# Mutating a minibinder against a VapC family toxin

The target was a VapC family toxin from a type II toxin-antitoxin system of Fodinibius.

Target sequence: MSNYVIDASVALKWFIWEEGTEEAHQLLDQLNFFWVPDLFLTEIDAILTKKVRRGELEVSDAFQKRKVFRQLPYKIIPFEEISEFAFHLSTAFPVTFFDATYLAVAVDYEAIFYTADKRLVKGMVDSPFEENIGGLNY

Starting binder sequence: STLTFDEARARHLRHYNEADRFKNEVQAEIRRAAADGDDEELARLLGVLGQVTPFLAGMAESYVERFLN

The two are predicted to dock like this:
Amino acid sequence: MSNYVIDASVALKWFIWEEGTEEAHQLLDQLNFFWVPDLFLTEIDAILTKKVRRGELEVSDAFQKRKVFRQLPYKIIPFEEISEFAFHLSTAFPVTFFDATYLAVAVDYEAIFYTADKRLVKGMVDSPFEENIGGLNY
Amino acid sequence: STLTFDEARARHLRHYNEADRFKNEVQAEIRRAAADGDDEELARLLGVLGQVTPFLAGMAESYVERFLN
């Protein structure tokens, strides 16, 4: 089995129906755990609060989803462990620094950064780390 | 961080060596594309080399700073 790094947008599809939710659920059924950078929890809270502010989610429902989300089998990799590598990834390849932290964790732990961002996946084609990133298949 | 100095150094070198092997493969493909007269593939591969070369330079600079003073 491959190890996975999951970004916040994919993880949230497990609890909030969006395009790609069915594919994300298939991944969740196969996971024992996944790796994430520190940024992951910050991004989840940012997404949930934004959905409440836009009227897309009730505050009580958002808080309940937050509690369930915090029970998922993630393992956090400290920022200082990967920050310099992520800096070099982001300056050399077409990835934002935030996405580079996820990619850096994936490279460090010989895992696949699984993302819904097809543009990001395409941007890493023909890079040394092409095998460490993949997208939802939909 | 729970990584020891030696573990962090070994991980950094692994990442460098992976990218360096990739660069060497690209250079071999460049030689083949040039020999075949495939100008489109040659241009593509030179672009790929242009991305990985500064990455390797940055990783080497960080290695000196982090592990060699």

Nothing was measured at the bench, so every structure and every change in binding described here is a computed prediction.

1. Predicted binding was weaker with the binder mutation F22L than with the starting design, the first reference. F22, on helix 1, had lain against the target loop formed by D126, S127 and P128. The variant could not be placed reliably, so it is only an inference that a branched side chain covered this loop less well than a flat ring.

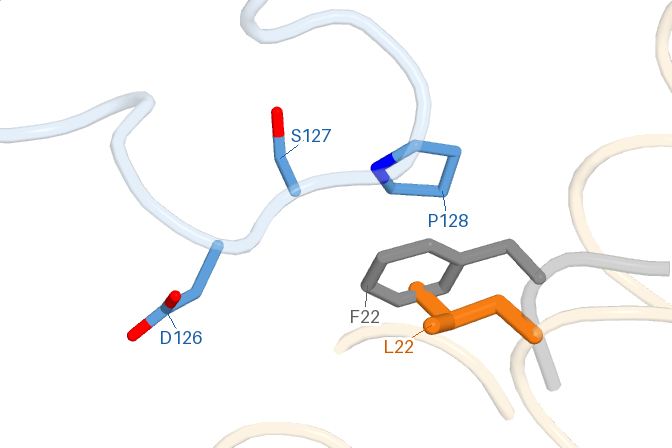
F22L beside target D126, S127 and P128, with the old side chain gray, the new one orange and target residues blue. In every panel, a dashed line is a polar contact in that particular model; the text goes by what most predictions agree on, which may be fewer bonds.

2. F22M was also predicted to be harmful. Methionine is hydrophobic and more flexible than leucine, but it too left the binding geometry uncertain. Hydrophobicity alone apparently could not replace the ring against target P128, and F22 stayed.

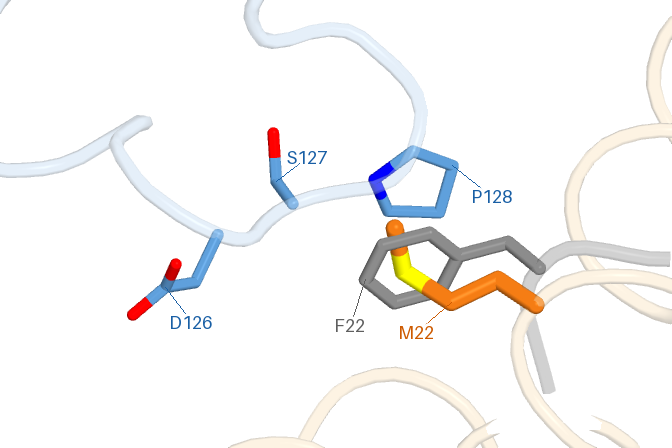
F22M with target D126, S127 and P128.

3. R66Y left predicted binding about the same. The arginine, late in binder helix 2, had rested on target E84 and formed a salt bridge with it, whereas tyrosine only grazed that residue. The ion pair therefore seemed dispensable, but the reference was unchanged.

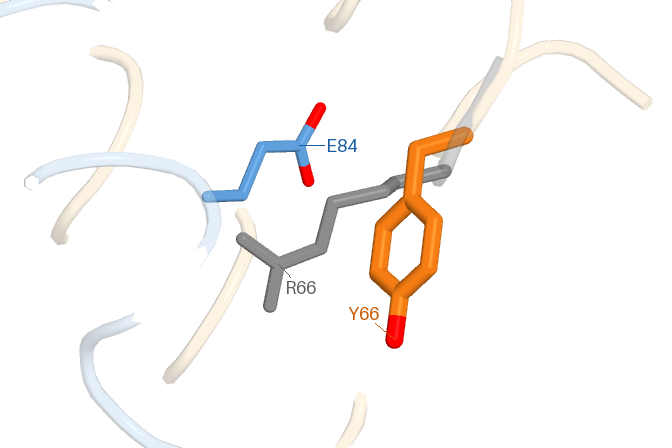
R66Y near target E84.

4. P54F strengthened predicted binding and became the reference. The proline in helix 2 had made no lasting contact, while phenylalanine reached T91 and A92 on a target helix. Burying more nonpolar surface probably helped, as may have removing a proline from within a helix; this variant could not separate the two effects.

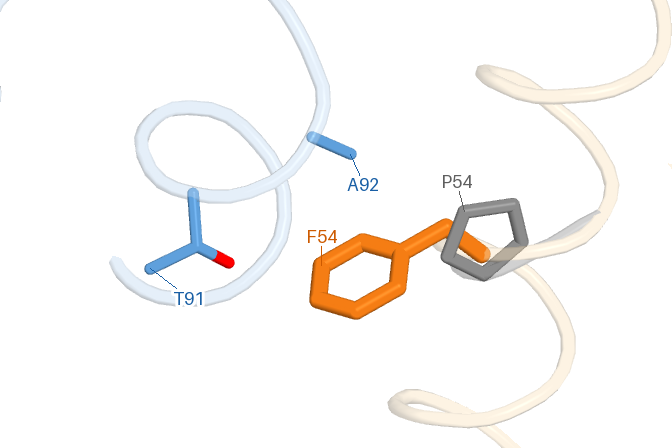
P54F with target T91 and A92.

5. E18I was predicted to be helpful and was carried forward. On helix 1, glutamate had only brushed target V107 and F129, but isoleucine settled against target P128 and F129, a nonpolar patch presumably better suited to hydrocarbon than to a carboxylate. Elsewhere, binder R11 gained a hydrogen bond to target Y109, while binder H15 lost its packing against target V107 and D108, and binder M59 came off target F85.

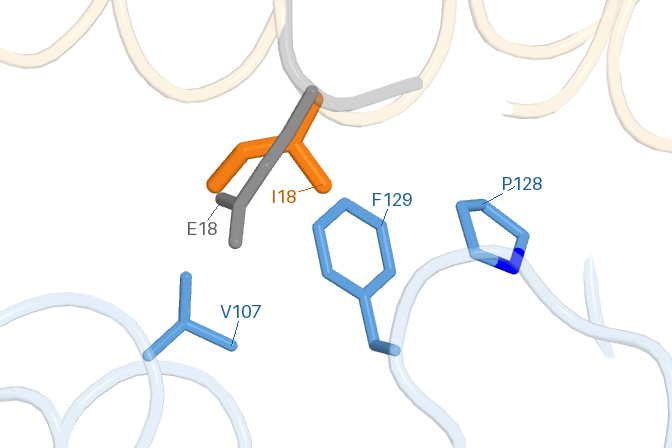
E18I with target V107, P128 and F129.

6. F55Y was predicted to be harmless, but brought no gain and was not kept. In helix 2, F55 had nestled among target F85, H88, L89, A92, F93 and F129. Tyrosine lost touch with F85 and L89, and the bond from binder R11 to target Y109 lapsed. The ring's remaining contacts apparently sufficed.

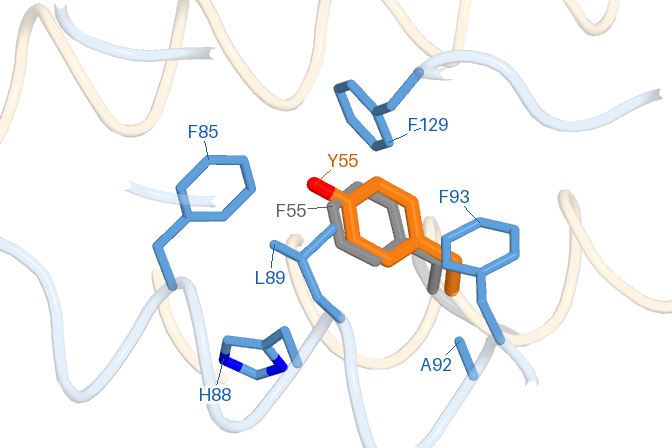
F55Y among target F85, H88, L89, A92, F93 and F129.

7. Predicted binding hardly moved with V52T. Valine in helix 2 had leaned on target P128, and the similarly shaped but more polar threonine only skimmed it. That contact seemed to contribute little, and the reference retained valine.

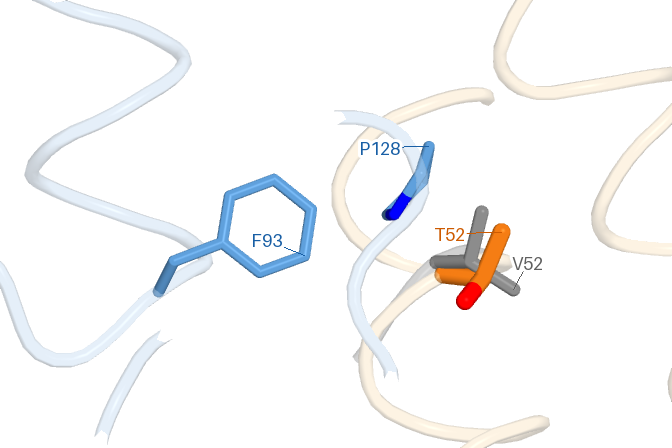
V52T near target F93 and P128.

8. I18P made predicted binding far weaker and was discarded. Proline gave up isoleucine's contact with target F129 and scarcely reached P128. Lacking an amide hydrogen, it probably also distorted helix 1. That would fit the wider rearrangement: binder L3, R11 and R14 lost contacts with target E81, Y109 and V107, respectively, although binder R11, Q51 and G58 found new hydrogen bonds.

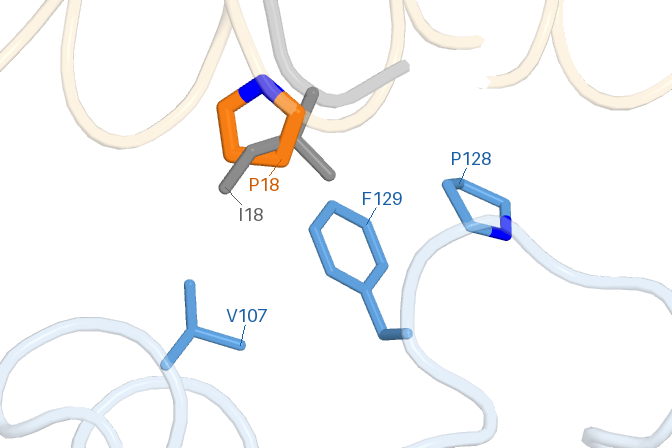
I18P with target V107, P128 and F129.

9. F55Q was predicted to be very harmful. Phenylalanine had filled the largely hydrophobic site around target F85, L89, F93 and F129, and with glutamine no trustworthy arrangement of the complex emerged. Since tyrosine had been tolerated, the likely requirement was a large aromatic surface, and F55 remained.

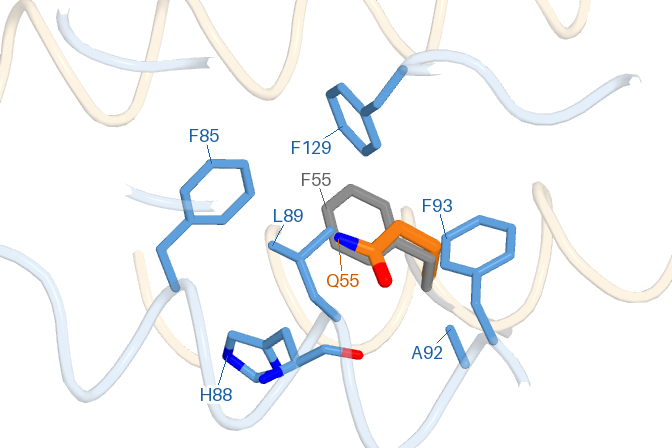
F55Q with target F85, H88, L89, A92, F93 and F129.

10. With G58Y, predicted binding was weaker, so glycine stayed. It had sat on helix 2 at the edge of contact with target H88, whereas tyrosine pressed against target F87, H88 and T91. However, binder F55 withdrew from target F85 and L89, and binder S62 lost its hydrogen bond to target E84. The added bulk may have wedged apart two closely approaching helices.

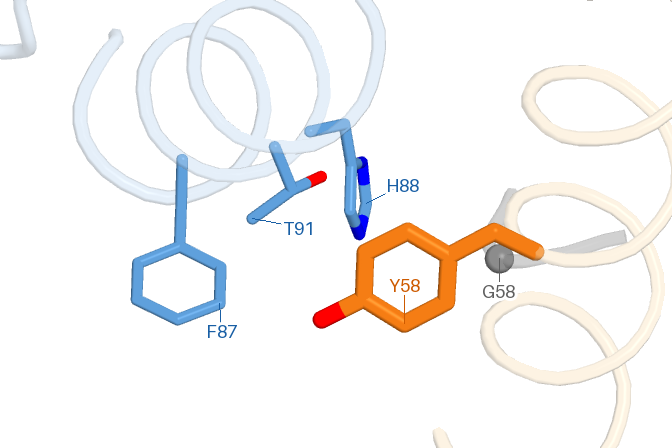
G58Y beside target F87, H88 and T91.

11. R11M weakened predicted binding and was dropped. From helix 1, arginine had formed salt bridges with target E81 and D108 and a hydrogen bond with Y109. Methionine preserved only the packing against D108, suggesting that in this reference it could not make up for the lost pairing with the acidic patch.

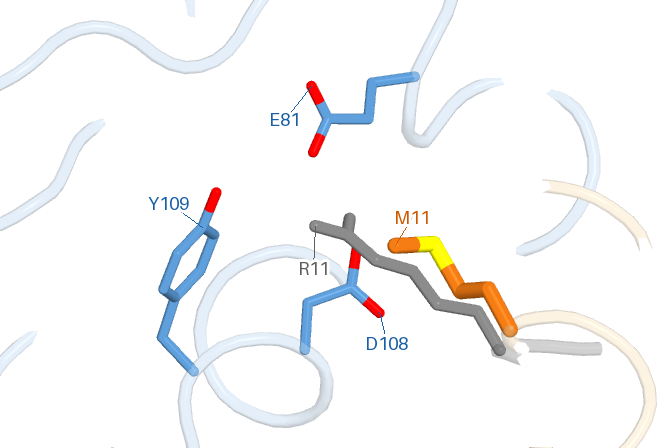
R11M with target E81, D108 and Y109.

12. H15R gave stronger predicted binding and joined the reference. Histidine, on helix 1, had touched target F85 and hydrogen-bonded to D108. Arginine still lay against F85, but formed a salt bridge with D108 and reached the backbone of target E81, so its length and charge plausibly suited this acidic patch. Helix 2 also engaged further, with binder G58, M59 and S62 gaining contacts to target H88, F85 and E84, respectively.

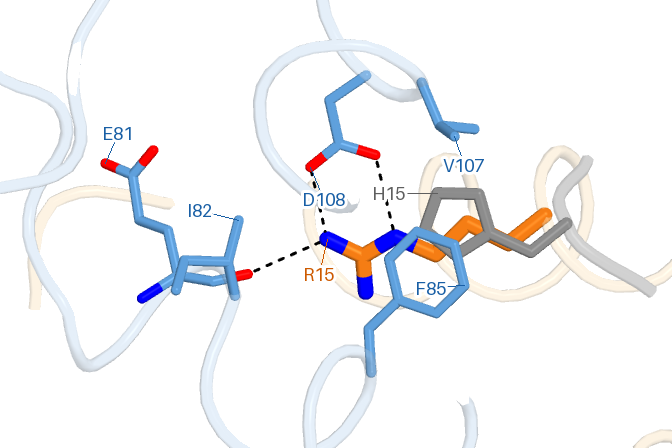
H15R among target E81, I82, F85, V107 and D108.

13. R11F was predicted to be harmless and was not adopted. Like methionine, phenylalanine rested on target D108 and gave up both salt bridges, while binder R14 gained packing against target E110. Either the ring compensated better or binder R15 now supplied the needed charge; the two variants were made in different references, leaving the question open.

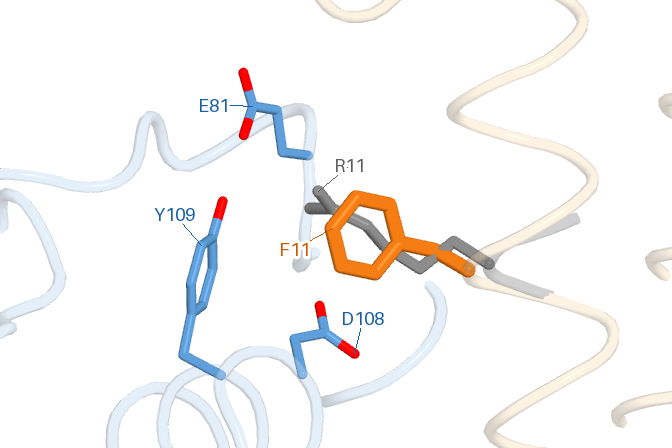
R11F with target E81, D108 and Y109.

14. T2Q made no real difference to predicted binding, and threonine was retained. In the binder's N-terminal loop, T2 had hydrogen-bonded to target E81, while glutamine found no steady partner. A polar contact from a presumably mobile terminus seemed to be worth little.

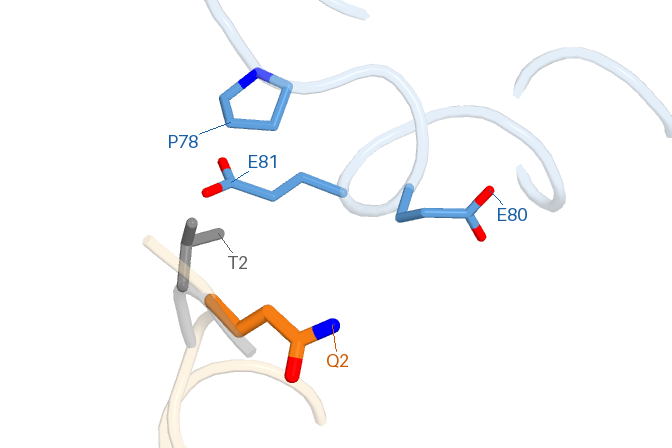
T2Q near target P78, E80 and E81.

15. Predicted binding held steady with F22H, leaving the reference as it was. Histidine kept phenylalanine's contacts with target S127 and P128 and traded packing on D126 for a hydrogen bond to its backbone. Binder I18 also regained contact with target P128. Set beside leucine and methionine, this suggested that a flat ring mattered more than hydrophobicity.

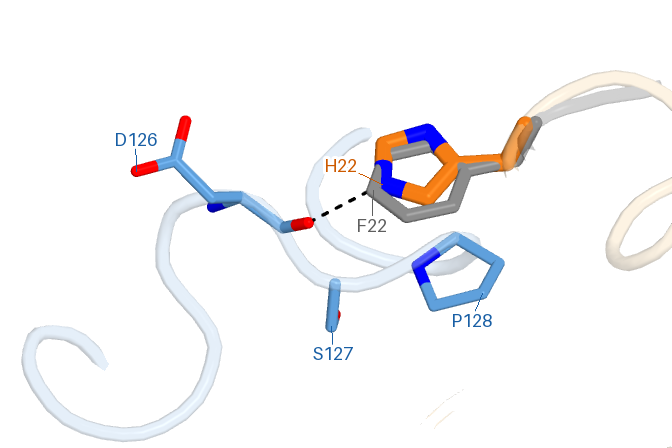
F22H beside target D126, S127 and P128.

16. Q51H was predicted to be neutral and was not carried forward. Histidine lay against target F93 from helix 2, as glutamine had, and added a hydrogen bond to the backbone of target A92. The contacts did not explain why this brought no gain.

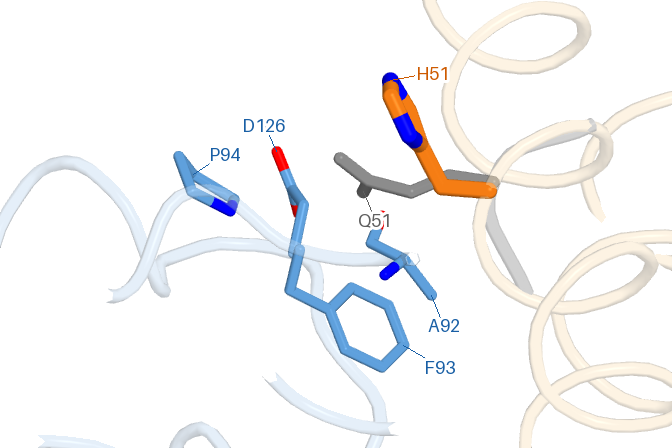
Q51H with target A92, F93, P94 and D126.

17. F22Y left predicted binding essentially unchanged, so phenylalanine stayed. Tyrosine still covered target S127 and P128, and exchanged packing on D126 for hydrogen bonds to the backbones of D126 and S127. Binder R11 shifted its packing from target D108 to Y109. Again a ring seemed sufficient, with no net benefit from polar additions.

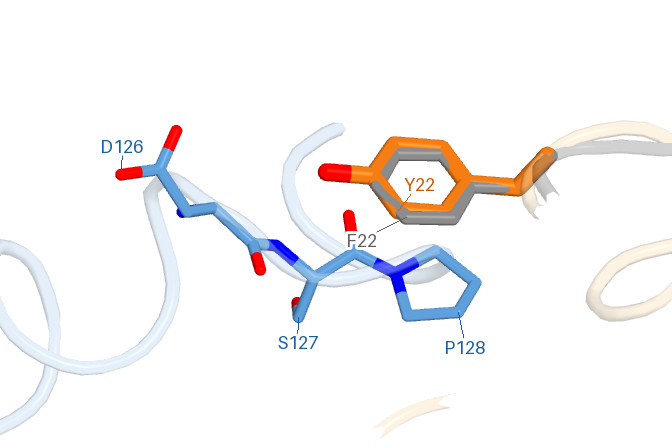
F22Y with target D126, S127 and P128.

The best design was variant 12, which carried P54F, E18I and H15R. Its predicted binding was far stronger than that of the starting design, and its interface was modelled with confidence.

Final binder sequence: STLTFDEARARHLRRYNIADRFKNEVQAEIRRAAADGDDEELARLLGVLGQVTFFLAGMAESYVERFLN

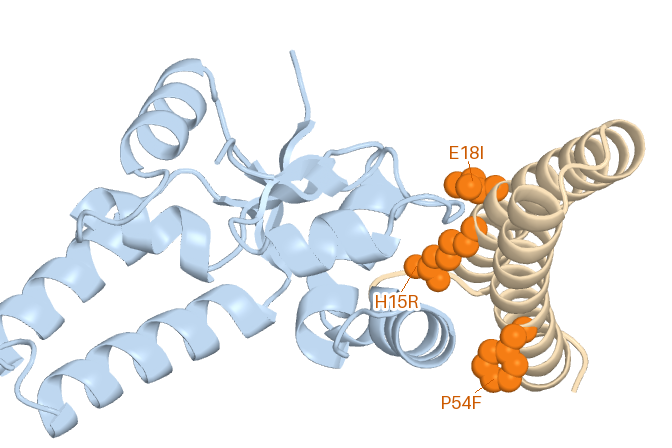
The final complex, with the target pale blue, the binder pale orange and the side chains changed by H15R, E18I and P54F as orange spheres.

Against this target, the predictions favored a hydrophobic center flanked by positive charge. The center called for an aromatic residue at binder position 55, facing target H88, A92, F93 and F129. It was extended by phenylalanine at 54 against target T91 and A92, and by nonpolar isoleucine at 18 against target F129. Binder position 22 preferred a flat ring over the target's D126 to P128 loop, whether phenylalanine, histidine or tyrosine. Target E81 and D108 favored arginine at binder position 15; with that in place, position 11 accepted either arginine or phenylalanine.

The predictions argued against proline at binder position 18, glutamine at 55, aliphatic replacements at 22, tyrosine's bulk at 58 and, at least alongside H15, methionine at 11. The mutations tried at binder positions 2, 51, 52 and 66 mattered little, and extra contacts alone did not guarantee stronger predicted binding.